A binder for this site on a DUF2789 domain-containing protein from Pseudomonadota faced a mixed chemical problem. Aromatic side chains offered greasy surface to cover, while the polar groups of a helix and its flanking loops needed hydrogen-bond partners wherever water was displaced.

The target sequence was: MQPPTHTLPNLFKQLGLADDPVSIDQFIATHSPLKPELHLADAFFWSPSQAQFLRDEIRDDADWAEVVDQLDVLLRKGRGLSG

The starting nanobody was: QVQLVESGGALVQPGGSLRLSCAASGFTSSIQGMRWYRQAPGKEREWVAAIVKRNGETTYEDSVKGRFTISRDDARNTVYLQMNSLKPEDTAVYYCAAEVQERVRGTGGPRWYLHWGQGTQVTVSS

Predicted structure:
């Protein structure tokens, strides 16, 4: 079994947020749904440094972009947490 | 601890209006935004509207846009949902929820969560 390097908990850790499964679920429940036209990194709940990390990693790192896309999907459906 | 108390739910005719209130007390300084949700019988709870505390920006679910207005009274720590042109499909229990960010000891950083009120029943029936 190979340990994952780009995971949703690791993204939360990089963002300086609590990264346990409960905290991630609560984050998603708290902020979903995002407005359809809003880019994830433009949401009000990021600090400026968090927003910049997201913009940089979406642009520059395909593995982080995939994880950020996963978070984006969860935040836009509003129902991914019940799943 | 935060306390949220909704009020204003009632039985109204189609086309009518109601204003819901959500009064917050307790540790309100950690509240970053307020939301309204609703849950119809046999359905999942759904988001209706939100207001950002810092700048007052509002957002709405598409089916209520133009009919519902979220607003706030910071002096009273109260958020309102003005509901106009009510339809039978608006029948639900309406909940307010506070968006809270706070640091929790023993975690890797701050966490976000919703704190829920108890709900108020809105019934739209002819």
């Amino acid at each position: 079994m190979q340990p994952p390097t780009h995971t949703l908990p690791n993204l939360f850790k990089q963002l300086g947020l609590a990264d346990d499964p409960v905290s991630i679920d609560q984050f998603i429940a708290t902020h979903s749904p995002l407005k359809p036209e809003l880019h994830l990194a433009d949401a009000f709940f990021w600090s400026p440094s968090q927003a910049q990390f997201l913009r940089d990693e979406i642009r520059d790192d395909a593995d982080w972009a995939e994880v950020v896309d996963q978070l984006d999907v969860l935040l836009r459906k509003g129902r991914g947490l019940s799943g | 601890q935060v306390q949220l108390v909704e009020s204003g739910g009632a039985l109204v005719q189609p086309g009518g209006s109601l204003r819901l209130s959500c009064a917050a007390s307790g540790f309100t300084s950690s509240i970053q935004g307020m939301r309204w949700y609703r849950q119809a019988p046999g359905k999942e709870r759904e988001w209706v509207a939100a207001i950002v505390k810092r700048n007052g920006e509002t957002t709405y679910e598409d089916s209520v846009k133009g009919r519902f207005t979220i607003s706030r009274d910071d002096a009273r720590n109260t958020v309102y949902l003005q509901m106009n042109s009510l339809k039978p499909e608006d029948t639900a229990v309406y909940y307010c929820a506070a968006e809270v960010q706070e640091r929790v000891r023993g975690t890797g950083g701050p966490r976000w969560y919703l704190h829920w009120g108890q709900g108020t029943q809105v019934t739209v029936s002819s």

Nothing was measured at the bench; all structures and binding effects were model predictions.

At the outset, the binder's CDR3 loop lay along the target helix around T30 and reached the loop at L17 and A18. From CDR1, R35 hydrogen-bonded to the backbone of target T30, H31 and S32. V52 in CDR2 met target F44, and framework W47 rested on target P33.

The first round tested W112A in CDR3, and predicted affinity fell steeply. The tryptophan had covered target F27, T30, H31 and F45. A methyl group probably could not fill that largely aromatic patch, and the nanobody could no longer be placed reliably.

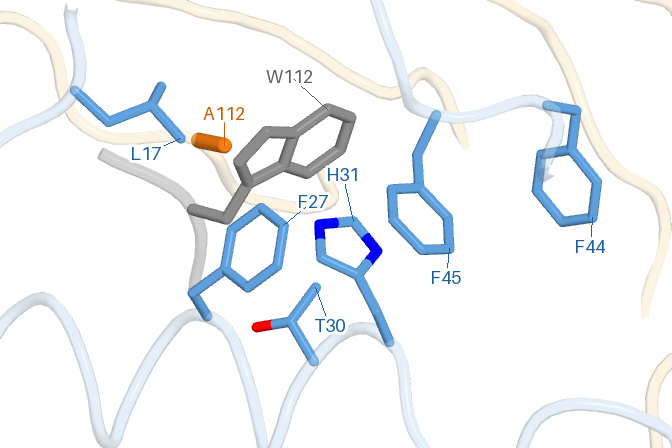
W112A beside target F27, T30, H31 and F45, with the old side chain gray, the new one orange and target residues blue. The close-ups each come from a single predicted structure, whose polar contacts are dashed; a bond that most other predictions lack is treated as absent in the text.

With G33A+G109L+P110T, computed binding went up sharply. In CDR1, A33 reached target F44, which glycine had not steadily touched. In CDR3, L109 lay against target G16, L17 and A18, previously only grazed. T110 gave up proline's packing on L17 but kept the backbone hydrogen bond with A18 and added another with G16, plausibly because threonine has the backbone NH that proline lacks. Binder E99 also gained contacts with target H31 and F44. No mutation could be credited alone, and all three entered the parent sequence.

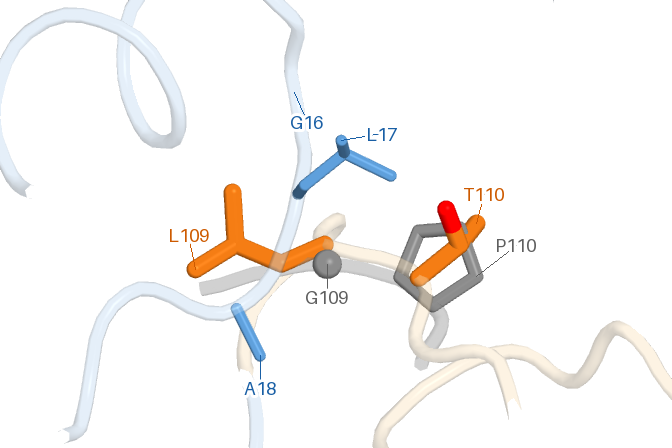
G109L and P110T beside target G16, L17 and A18.

W112R was expected to be a much weaker binder than this new parent. No dependable arrangement emerged once the ring against target F27, H31 and F45 was gone. Arginine is long, but its flexible, charged chain presumably suited that patch poorly.

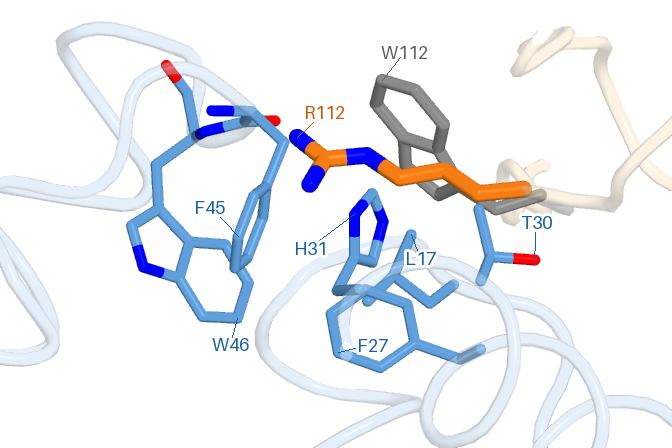
W112R, overlaid on the parent's pose, near target F27, T30, H31 and F45.

Predicted affinity dropped heavily with V104T+L109F+T110S, all in CDR3. Position 104 lost its faint touch on target A18, F109 covered target K13, G16 and L17 but no longer A18, and S110 kept both backbone bonds. Those bonds alone were apparently not enough, though the loss could not be pinned on one mutation.

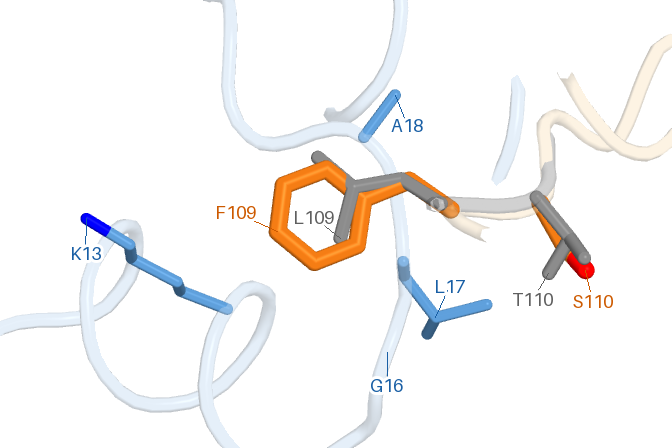
L109F and T110S with target K13, G16, L17 and A18.

E99I, at the base of CDR3, left computed binding about level, and the parent sequence was kept. Isoleucine preserved packing on target T30 and F44 but could not hydrogen-bond to H31, while binder R35 lost its hold on H31 and S32. These interactions seemed either dispensable or offset by removing a charge.

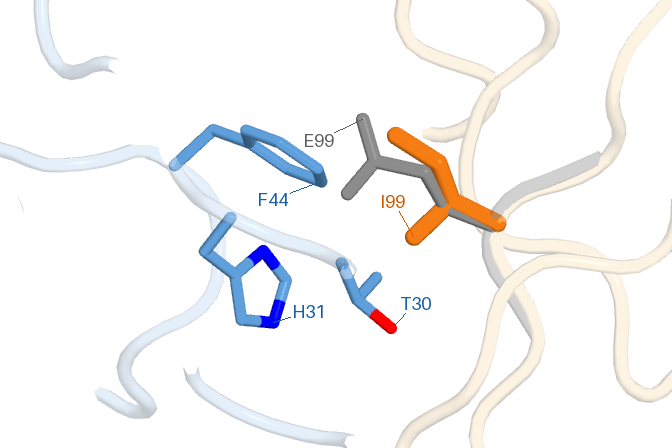
E99I among target T30, H31 and F44.

The next round tried E57Y in CDR2, and predicted affinity fell a long way. Glutamate had formed a salt bridge with target K35. A bulky, neutral tyrosine could not pair charges, which may explain why the binding mode became uncertain.

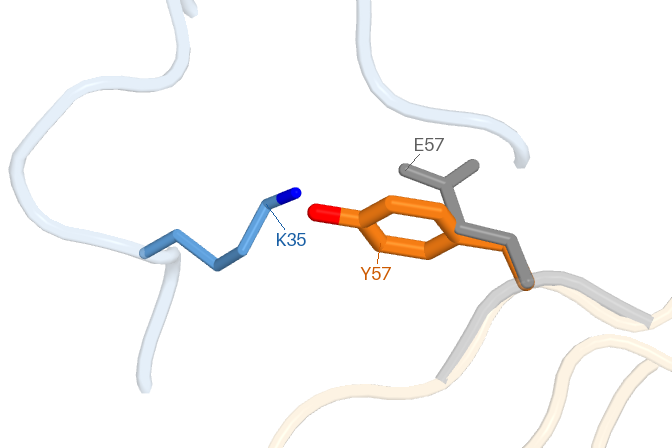
E57Y, superimposed on the parent's pose, next to target K35.

A33T+V104P+T110G sent computed binding far down. In the parent, A33 touched target F44, V104 brushed A18, and T110 bonded to the backbone of G16 and A18; the variant had no trustworthy placement. Crowding at F44 or altered CDR3 flexibility could have been responsible.

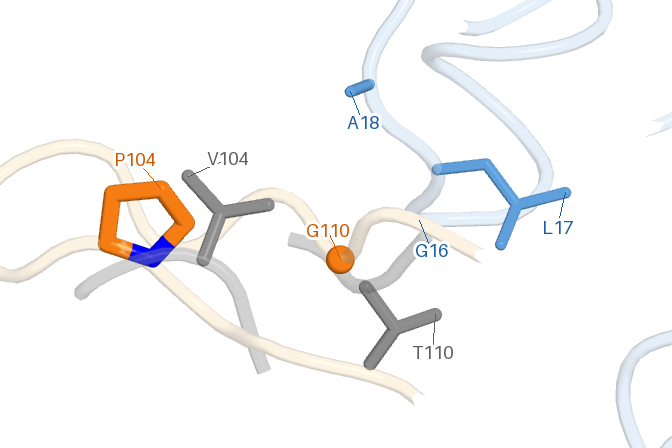
T110G and V104P near target G16, L17 and A18.

After L114G in CDR3, the nanobody was expected to bind far more weakly. Leucine had leaned on target T30 in the helix. Glycine removed that nonpolar cover and may have loosened the loop, and no convincing complex was found.

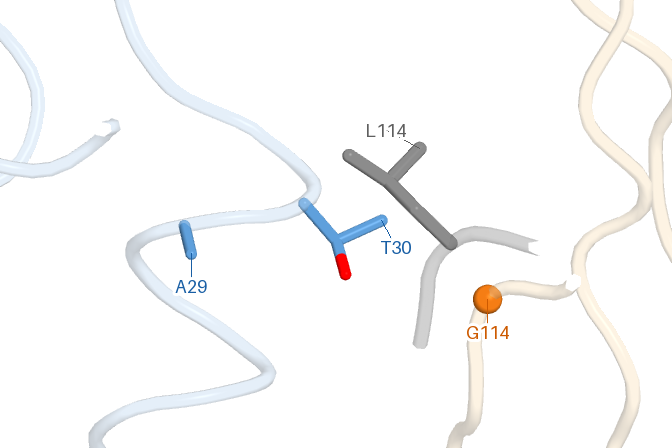
L114G alongside target A29 and T30.

T110F lowered predicted affinity greatly. The backbone bonds with target G16 and A18 survived, but the nanobody shifted on the target, suggesting that a large ring was hard to accommodate where the two backbones met.

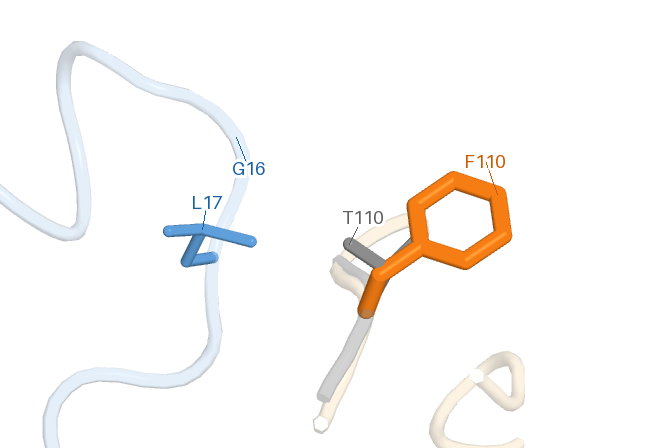
T110F beside target G16 and L17.

For A33G+G108R+W112Q, computed binding went down steeply. The mutations removed the methyl on target F44, put a long cation where CDR3 had skimmed target G16, and replaced the ring on target F27 and F45 with a polar amide. The binding mode was unresolved. Earlier rounds made W112Q a likely contributor, without clearing the others.

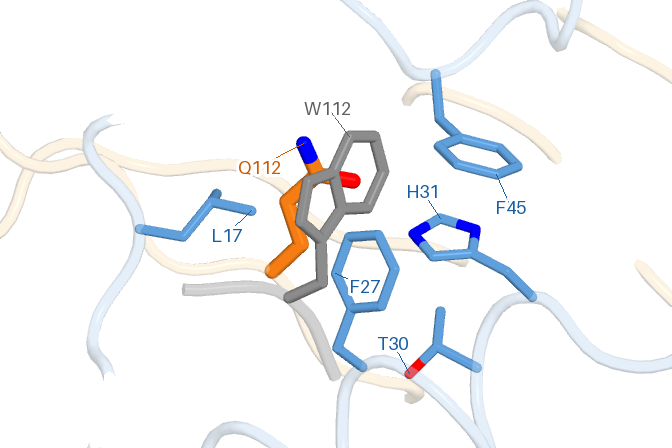
W112Q, laid over the parent's pose, with target F27, T30, H31 and F45.

L114H gave a much weaker predicted binder. Histidine restored none of the certainty in placement that glycine had lost, despite its bulk. Together the two variants suggested that the contact with target T30 depended on leucine's shape and nonpolar character.

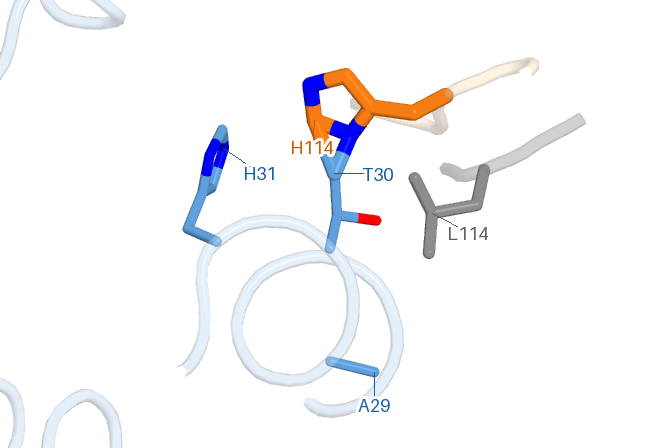
L114H near target A29, T30 and H31.

When V52M+L109W+R111W was tried, predicted affinity plunged. V52 had sat against target F44 and L109 against the target loop from G16 to A18, while R111 in CDR3 only brushed target A18 and S23. Each replacement was larger, so crowding was plausible, but there was no reliable complex to confirm it.

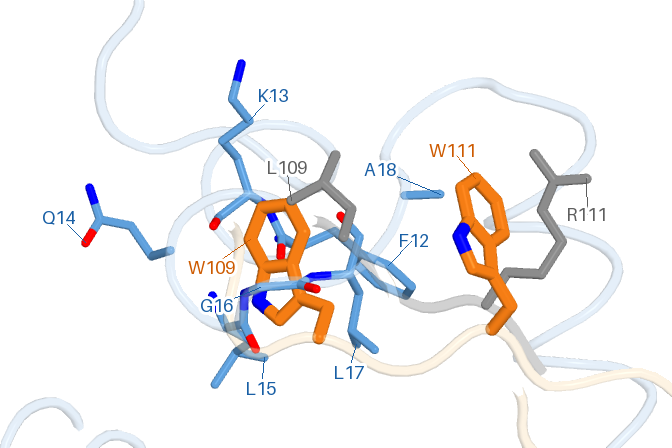
L109W and R111W, overlaid on the parent's pose, along target F12 to A18.

Computed binding also went down with Q32P+T110I+W112F, though less drastically. Position 32 in CDR1 stayed at the fringe of target F44, and I110 kept its backbone bonds while adding contact with target L17. F112 held target F27, T30 and H31 and gained L17, but missed F45. A smaller aromatic ring may have partly substituted for tryptophan, although its effect was not isolated.

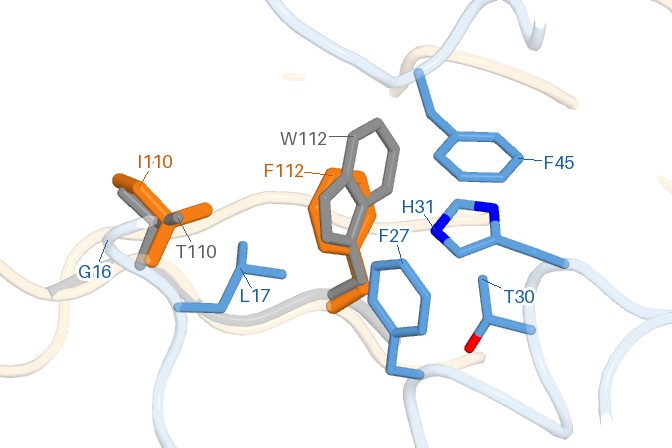
W112F and T110I with target G16, L17, F27, T30, H31 and F45.

R111G caused a large fall in predicted affinity. Arginine had made only glancing contact with target A18 and S23, and glycine still grazed A18, so local contacts explained little. Elsewhere, binder R35 let go of target H31 and S32, and framework Y37 met target L81. A more flexible CDR3 may have disturbed the wider interface.

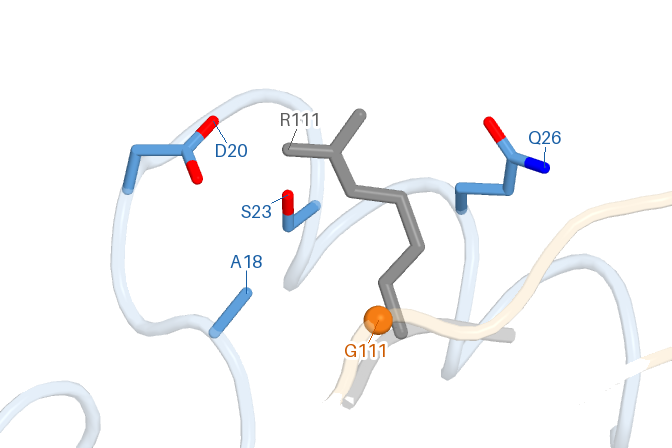
R111G near target A18, D20, S23 and Q26.

With E99A, predicted affinity rose, and the mutation joined the parent sequence. Alanine scarcely reached target T30 and gave up both the packing on F44 and the hydrogen bond to H31; binder R35 also lost H31. The contacts thus did not explain the gain. Since isoleucine had removed the same charge without benefit, relief of crowding was a reasonable guess.

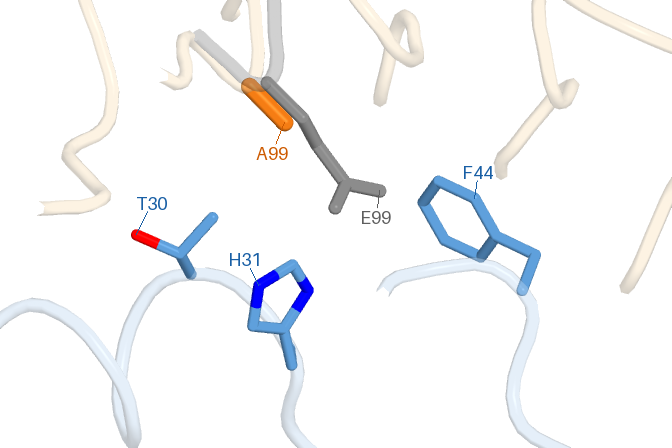
E99A among target T30, H31 and F44.

Against that parent, E57Q+L109M+W112A was expected to be a far weaker binder. Neutral Q57 lost the salt bridge to target K35, whereas M109 kept leucine's contacts with the target loop. A112 touched target F27 and T30 but not H31 or F45. The losses at 57 and 112 both echoed earlier rounds, and their shares could not be separated.

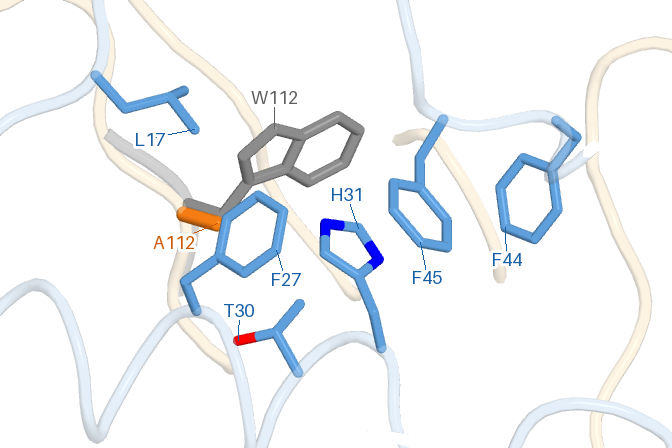
W112A beside target F27, T30, H31 and F45.

The best design overall carried G33A+E99A+G109L+P110T. Its predicted affinity was far above that of the starting nanobody, and its interface was modelled with confidence.

Its sequence was: QVQLVESGGALVQPGGSLRLSCAASGFTSSIQAMRWYRQAPGKEREWVAAIVKRNGETTYEDSVKGRFTISRDDARNTVYLQMNSLKPEDTAVYYCAAAVQERVRGTGLTRWYLHWGQGTQVTVSS

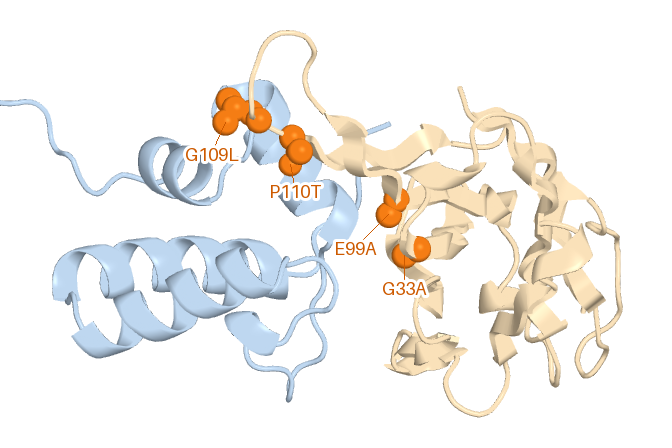
The final complex, with the target pale blue, the binder pale orange and side chains that differ from the start as orange spheres.

For this target, the predictions favored a CDR3 with tryptophan at 112 spanning target F27, T30, H31 and F45, and leucine at 114 against T30. Along the target loop from G16 to A18, they favored leucine at 109 and a modestly sized, backbone-bonding threonine at 110, a pair that arrived together with alanine at 33 against target F44. An acid at 57 suited target K35, and a small side chain did best at 99. R35, W47, V52, T59 and Y113 completed the binder's interface, though none was tested alone.

The changes to avoid, by the same predictions, were a small or polar residue at 112, glycine or histidine at 114, a bulky ring at 110, loss of the charge at 57, and glycine at 111, even though the arginine there hardly met the target.